Researcher: The target is an NAD(P)-dependent oxidoreductase from Flavobacterium, possibly a single domain of it: MDKILVTGANGHFGRGVLKALLNNGSGKKNIYAMVRDKTKAVELKSLGINIVFGNYEDYDSLLKAFSGIDKLLFVSGSDVRNRTIQHKLVVKAAKNAGIKHIHYTSQLHKSDDRDSPIYFIIKSHLATETAIMNSGMNFTILRNALYMDMLPEFLGEKVVEDGIFLPAGQGKIAFTLRSEMAETAAVILISRGHKNKIYEISGGSISFTEIAQKISEIKGHNITYLSPDPKVFINAAVKKGAPRMLIKMLAGFAQAARIGELDSESPHMEKILGRKPSQVNDFLQQIYS

The starting minibinder is: MSDYEEEGDELAEELNGGKPFSRKEILKLAKQYQKAMEKVVKVLFGPDVMKDPAERKATKKSLRGLAIDLYNYLAEKSGHPPADEEVKEELEKV

The two are predicted to dock like this:
Amino acid sequence: MDKILVTGANGHFGRGVLKALLNNGSGKKNIYAMVRDKTKAVELKSLGINIVFGNYEDYDSLLKAFSGIDKLLFVSGSDVRNRTIQHKLVVKAAKNAGIKHIHYTSQLHKSDDRDSPIYFIIKSHLATETAIMNSGMNFTILRNALYMDMLPEFLGEKVVEDGIFLPAGQGKIAFTLRSEMAETAAVILISRGHKNKIYEISGGSISFTEIAQKISEIKGHNITYLSPDPKVFINAAVKKGAPRMLIKMLAGFAQAARIGELDSESPHMEKILGRKPSQVNDFLQQIYS
Amino acid sequence: MSDYEEEGDELAEELNGGKPFSRKEILKLAKQYQKAMEKVVKVLFGPDVMKDPAERKATKKSLRGLAIDLYNYLAEKSGHPPADEEVKEELEKV
Repeated sequence: MDKILVTGANGHFGRGVLKALLNNGSGKKNIYAMVRDKTKAVELKSLGINIVFGNYEDYDSLLKAFSGIDKLLFVSGSDVRNRTIQHKLVVKAAKNAGIKHIHYTSQLHKSDDRDSPIYFIIKSHLATETAIMNSGMNFTILRNALYMDMLPEFLGEKVVEDGIFLPAGQGKIAFTLRSEMAETAAVILISRGHKNKIYEISGGSISFTEIAQKISEIKGHNITYLSPDPKVFINAAVKKGAPRMLIKMLAGFAQAARIGELDSESPHMEKILGRKPSQVNDFLQQIYS
Repeated sequence: MSDYEEEGDELAEELNGGKPFSRKEILKLAKQYQKAMEKVVKVLFGPDVMKDPAERKATKKSLRGLAIDLYNYLAEKSGHPPADEEVKEELEKV
């Protein structure tokens, strides 16, 4: 039986993966949860799995945590300032500890160019993917879609009253529930045939036109979607008092959507799960009914 | 070029036409950058990345570090000293 270690184990996604492994019949003795602070792992302790210490900034901790592990799920870090360096250290430790198969939670994107509107997010993922692919370990890269759970944050609290005003054009965005993303990762970890694969983990793509149409159906009145030029969008929002830097970053994501950077028609998630993933329209029905 | 250097150069051109910022303007911009990056992190990692105390602490430290980097970059270009303890305290409030 393969020994499986999940990093970022005390986060929502990591806990989801661990629970999905147990629900799919993995033995508690073969599951390892890496946490930064073992005293804060109360929920994980109740699962009866192995808990180990590891910190992405501490090579020796990583080498110890990875010792004797067959399959690693490397959950990307949230320290956006330092994560490129941290991730390279994790990959080095995994290689040197003898990890046979590394699985990495990357980000869905289409272009590797520095000109991508979201390059500031994807650059560390690109560096990590390259380090993994050059390591000599077997790998599986999970290029995850945006979290469907976060769609209300994109739309804003007043979407029903104010509509959608974003420079995304008719671009489609892939959205995936975190729970189904975690289940997909668990199925990959316990099954065969995933060595040296790059998967786009997408539940399906939708445009803001389609989102506005669905919310209109739910609410029984028209919810508008207007897609301005990015400069017009930024200027209008700043005039209303929005912070310029936040608005520029939002415009970047909208432009990425507009040019197809966040779109995925991939069947990978559906094939792995053996069922159709949750659809944005069903999610919207639940949230806005 | 780092992300904060690229952002700093764009801000200088867009807002001041390449002219120096005052210390007060630089602090305001650094606070805005810190807040903007927090929203991005929540979207990419989910709000629950802030629920675990250790993850929350590490994330906030990372975001303050980015804000200090932008402050120091703009301060150097504008002829001001790097972030002092008063500036760091202000960024910690964010």

Modeller: All structures here are computed, and every binding effect is a prediction rather than a measurement.

Researcher: The first candidate combines L11→Y and K39→R on the binder. L11 rests against target M245, and K39 against target L246.

Modeller: It is a poorer predicted binder, with no reliable placement on the target. Either larger side chain might crowd this patch.

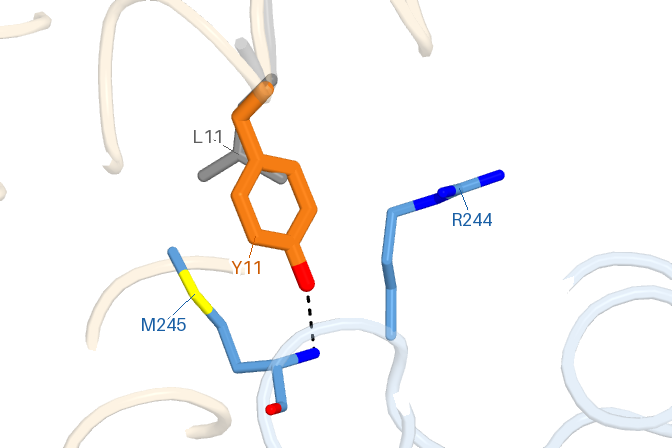
Binder L11→Y near target R244 and M245, with the old side chain gray, the new one orange and target residues blue. Here and below, any dashes link polar atoms that lie close in one sampled model; the text goes by what most predictions agree on, which may be fewer bonds.

Researcher: What about P47→A in helix 3, where the proline leans on target M150?

Modeller: Predicted binding is unchanged. Alanine only grazes M150, so that contact probably contributes little.

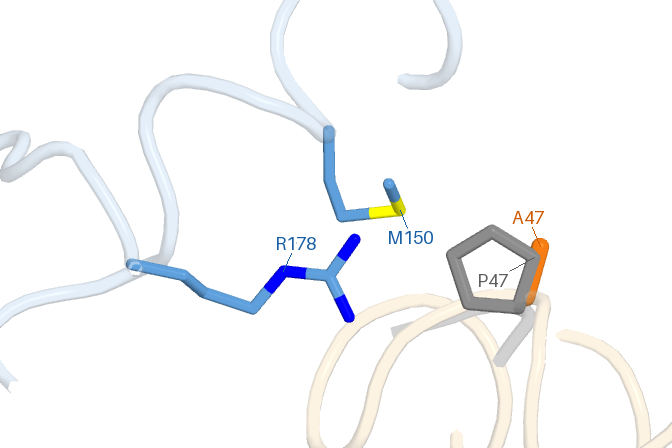
P47→A beside target M150 and R178.

Researcher: And T59→L with E89→K? T59, in helix 4, brushes target S78; E89 has no lasting target contact.

Modeller: That is a predicted gain, and it becomes the reference. The new residues add no contacts, though binder Q32 gains a hydrogen bond to target R244's backbone. Leucine may stabilize the helix, but neither mutation can be credited alone.

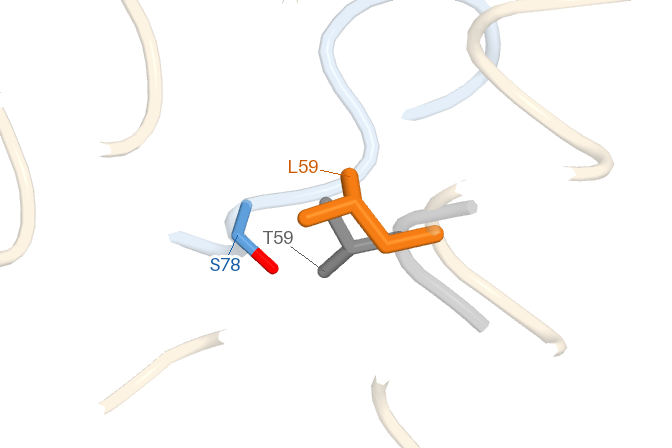
T59→L next to target S78.

Researcher: Take D3→A with D69→Y. D3 lies against target F120, and D69 forms a salt bridge with target R81.

Modeller: The predicted loss is large, and the binding arrangement becomes uncertain. Removing the R81 charge pair is a plausible cause, though D3 may matter too.

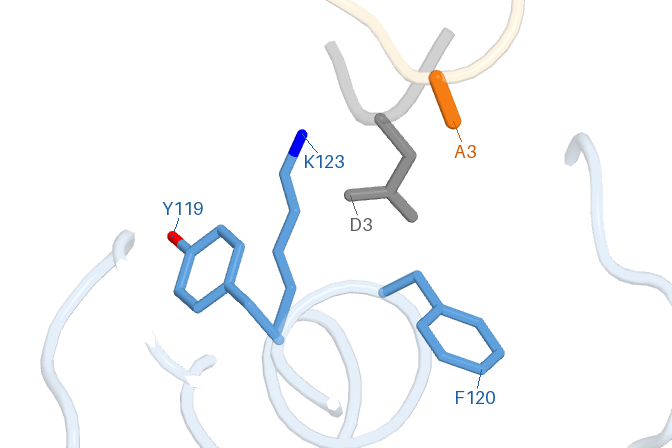
D3→A near target Y119, F120 and K123.

Researcher: In helix 2, Y33 contacts target M245 and M249, and V41 contacts target V80. What do Y33→L and V41→Q do?

Modeller: This candidate is far inferior by the score and has no dependable pose. Shrinking one side chain and making the other polar could each weaken hydrophobic packing.

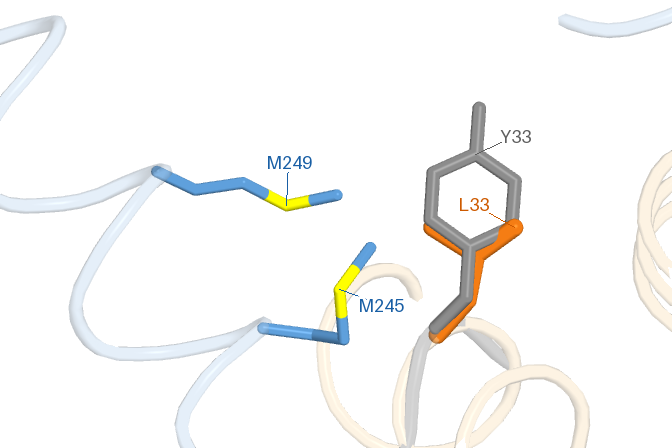
Y33→L overlaid on the earlier pose, with target M245 and M249.

Researcher: How does D52→E fare? This loop aspartate pairs with target K40.

Modeller: The predicted effect is neutral. Glutamate hardly reaches K40, so keeping the charge may count for more than that particular salt bridge.

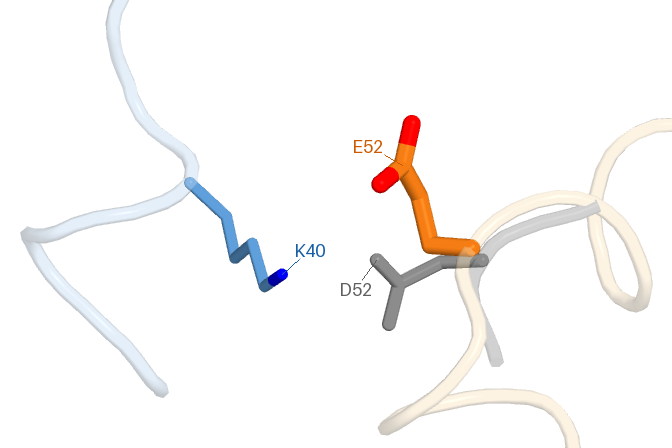
D52→E beside target K40.

Researcher: Consider A36→Y in helix 2, where alanine nestles against target M245, L246 and M249.

Modeller: Predicted binding is improved, making this the reference. The binder shifts, and tyrosine lies along target P243, R244 and M245. Binder L11 and E14 lose contacts, while E7 and E10 form salt bridges with R244, and E7 also with target K248. The ring's bulk probably prompts this favorable repositioning.

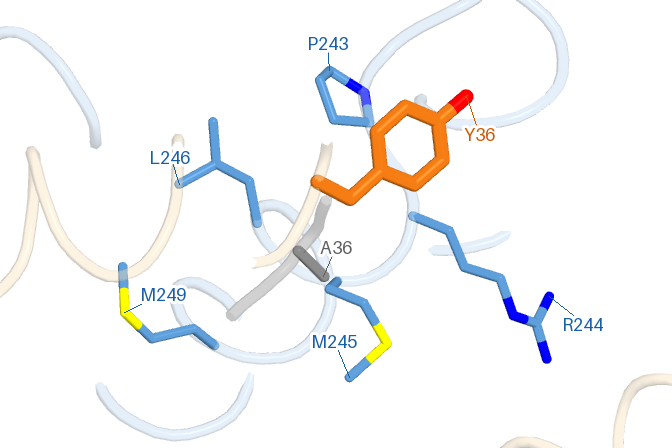
A36→Y among target P243, R244, M245, L246 and M249.

Researcher: What happens with L59→V? The leucine skims target S78 and D79.

Modeller: Predicted binding is sharply reduced. Valine still brushes S78, but despite some new contacts elsewhere, binder E7 loses both salt bridges. Valine branches near the backbone, like the original threonine, and may suit this helix less well.

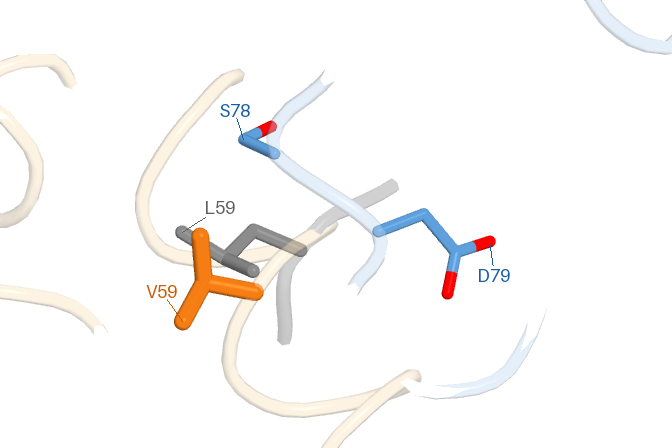
L59→V near target S78 and D79.

Researcher: And G65→P, at a helix 4 glycine in faint contact with target R81?

Modeller: It is a much poorer predicted binder, without a credible docking position. Proline lacks the amide hydrogen for helical bonding and probably distorts helix 4.

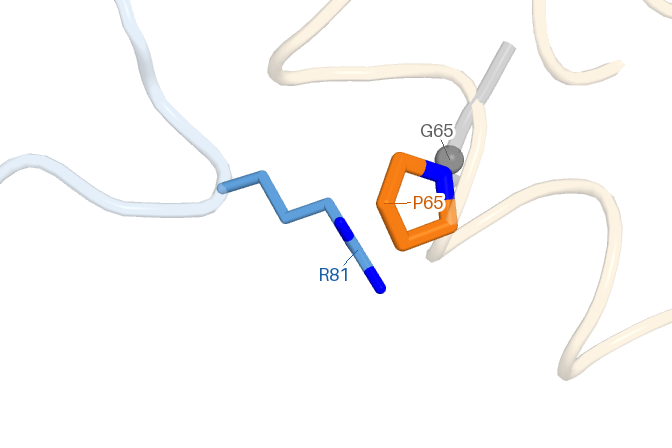
G65→P superimposed on the earlier pose, beside target R81.

Researcher: In the current reference, D52 hydrogen-bonds to target N10. What about D52→N?

Modeller: The predicted effect is strongly negative, and the pose is unresolved. Asparagine keeps the size but drops the charge. Since glutamate is tolerated in the earlier reference, an acid seems important here.

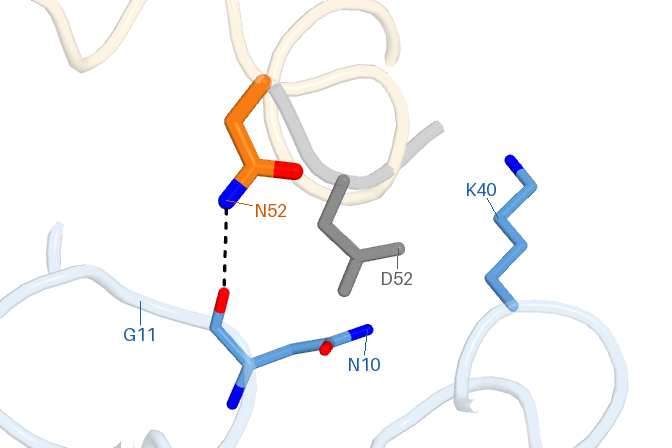
D52→N near target N10, G11 and K40.

Researcher: Another candidate pairs D3→L with A54→P. D3 lightly touches target F120 and K123; A54 sits against target R36.

Modeller: That brings a large predicted loss, with no trustworthy pose. Proline may disturb helix 4, or the missing acid near K123 may hurt; the two cannot be separated.

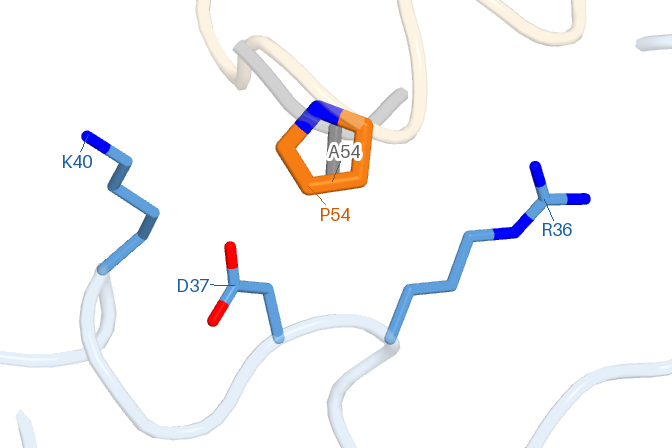
A54→P near target R36, D37 and K40.

Researcher: What of P47→Y? The proline now just grazes target R178.

Modeller: It is far inferior by the score, and its placement is uncertain. Given the earlier alanine result, bulk is a likelier problem than losing proline.

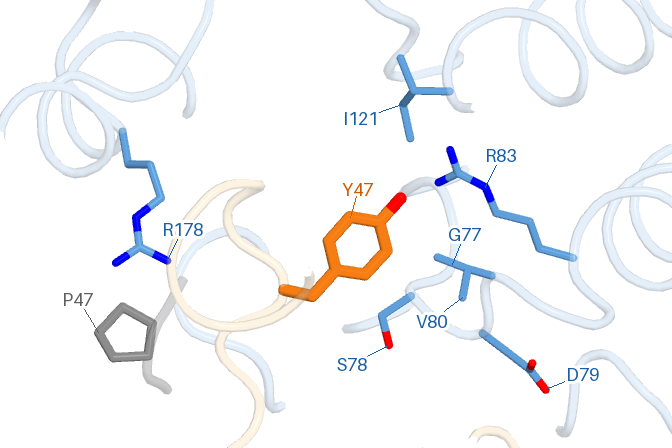
P47→Y laid onto the earlier pose, near target residues including S78, V80, I121 and R178.

Researcher: How about Y36→D, replacing the ring that lies along target P243, R244 and M245?

Modeller: Predicted binding is greatly improved, and this becomes the reference. Aspartate keeps contact with P243 and M245 and hydrogen-bonds to the backbone of R244 and M245. Those two begin a target helix, where free amide groups welcome a negative charge. Aspartate probably caps that helix, which neither alanine nor tyrosine does.

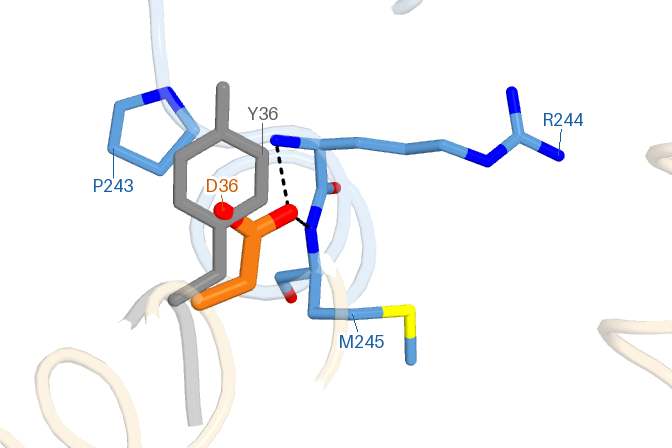
Y36→D at target P243, R244 and M245.

Researcher: And G65→K, where glycine scarcely meets target R81?

Modeller: The two are level by the score. Lysine lies against R81, and binder F45 and S62 gain contacts with target R83 and N82. Like charges may offset the extra packing. Evidently a side chain can fit here.

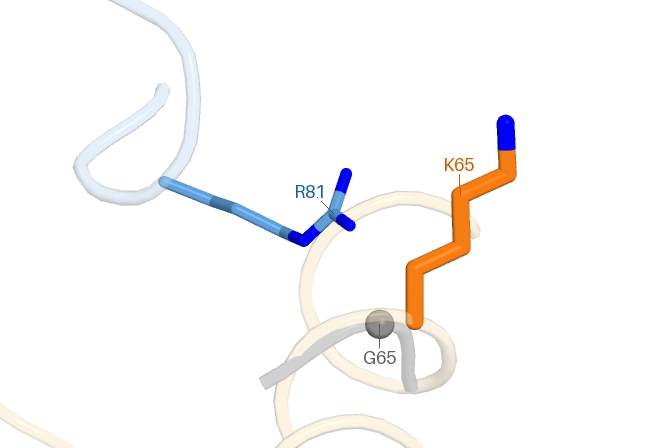
G65→K beside target R81.

Researcher: What does D69→P do to the design, given the aspartate's salt bridge with target R81?

Modeller: Predicted binding is heavily reduced, leaving no convincing pose. Proline removes the charge and probably bends helix 4, so the salt bridge's own worth remains unclear.

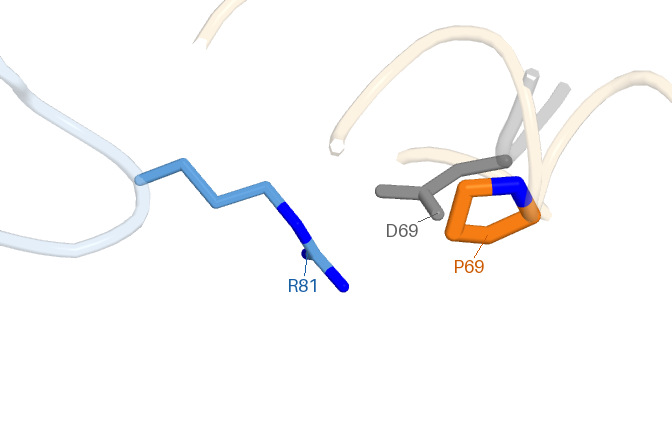
D69→P beside target R81.

Researcher: Take L59→R, at the leucine bordering target S78 and D79.

Modeller: There is no predicted gain or loss. Arginine contacts both and forms a salt bridge with D79, but approaches the positive target R36, and binder D52 loses its bond to N10. These effects may cancel.

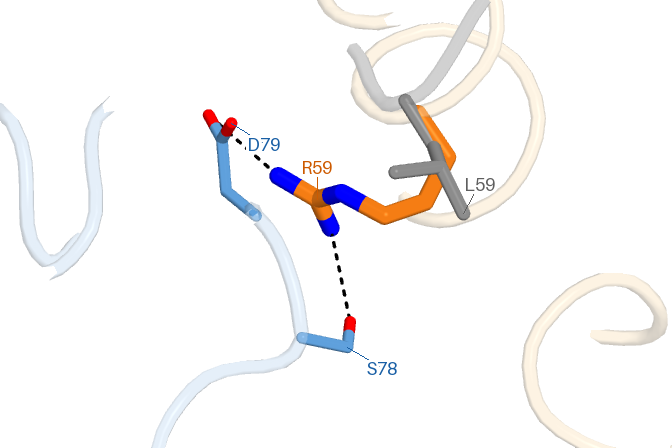
L59→R next to target S78 and D79.

Researcher: And V49→M in helix 3, where valine is just within reach of target S78?

Modeller: Predicted binding is essentially unchanged. Methionine meets S78 more fully, but a small polar serine probably offers little hydrophobic reward.

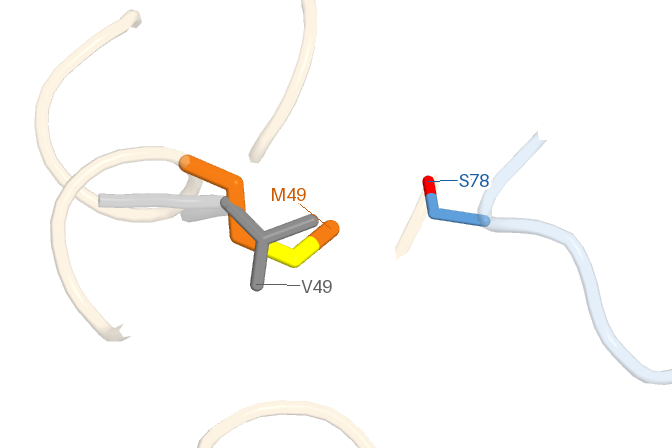
V49→M beside target S78.

Researcher: Which design comes out best overall?

Modeller: The one carrying A36→D, T59→L and E89→K, a far better predicted binder than the start, with a confidently modeled interface: MSDYEEEGDELAEELNGGKPFSRKEILKLAKQYQKDMEKVVKVLFGPDVMKDPAERKALKKSLRGLAIDLYNYLAEKSGHPPADEEVKKELEKV

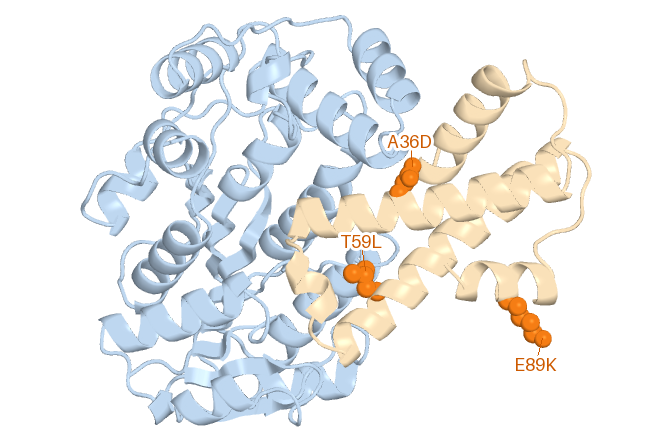
The final complex, with target pale blue, binder pale orange and side chains that differ from the start as orange spheres.

Researcher: What does this target want from a binder?

Modeller: Most clearly, the predictions favor aspartate at binder position 36, bonding to the backbone of target R244 and M245. Nearby, hydrophobic binder residues Y33, M37, V40, V43, L44 and F45 cover a target surface that includes M245, L246, M249, I121, F253 and V80, although none is tested alone.

Binder acids meet the surrounding positive charges: E7, E10 and E14 at target R244 or K248, D3 at K123, D48 at R178, E55 at R36 and D69 at R81. The predictions also favor an acid at binder position 52, a small residue at 47, and leucine or arginine at 59.

They argue against prolines in helix 4, valine at 59, tyrosine at 47 and asparagine at 52. Extra contacts at the edges, as at 49 and 65, bring no predicted gain by themselves.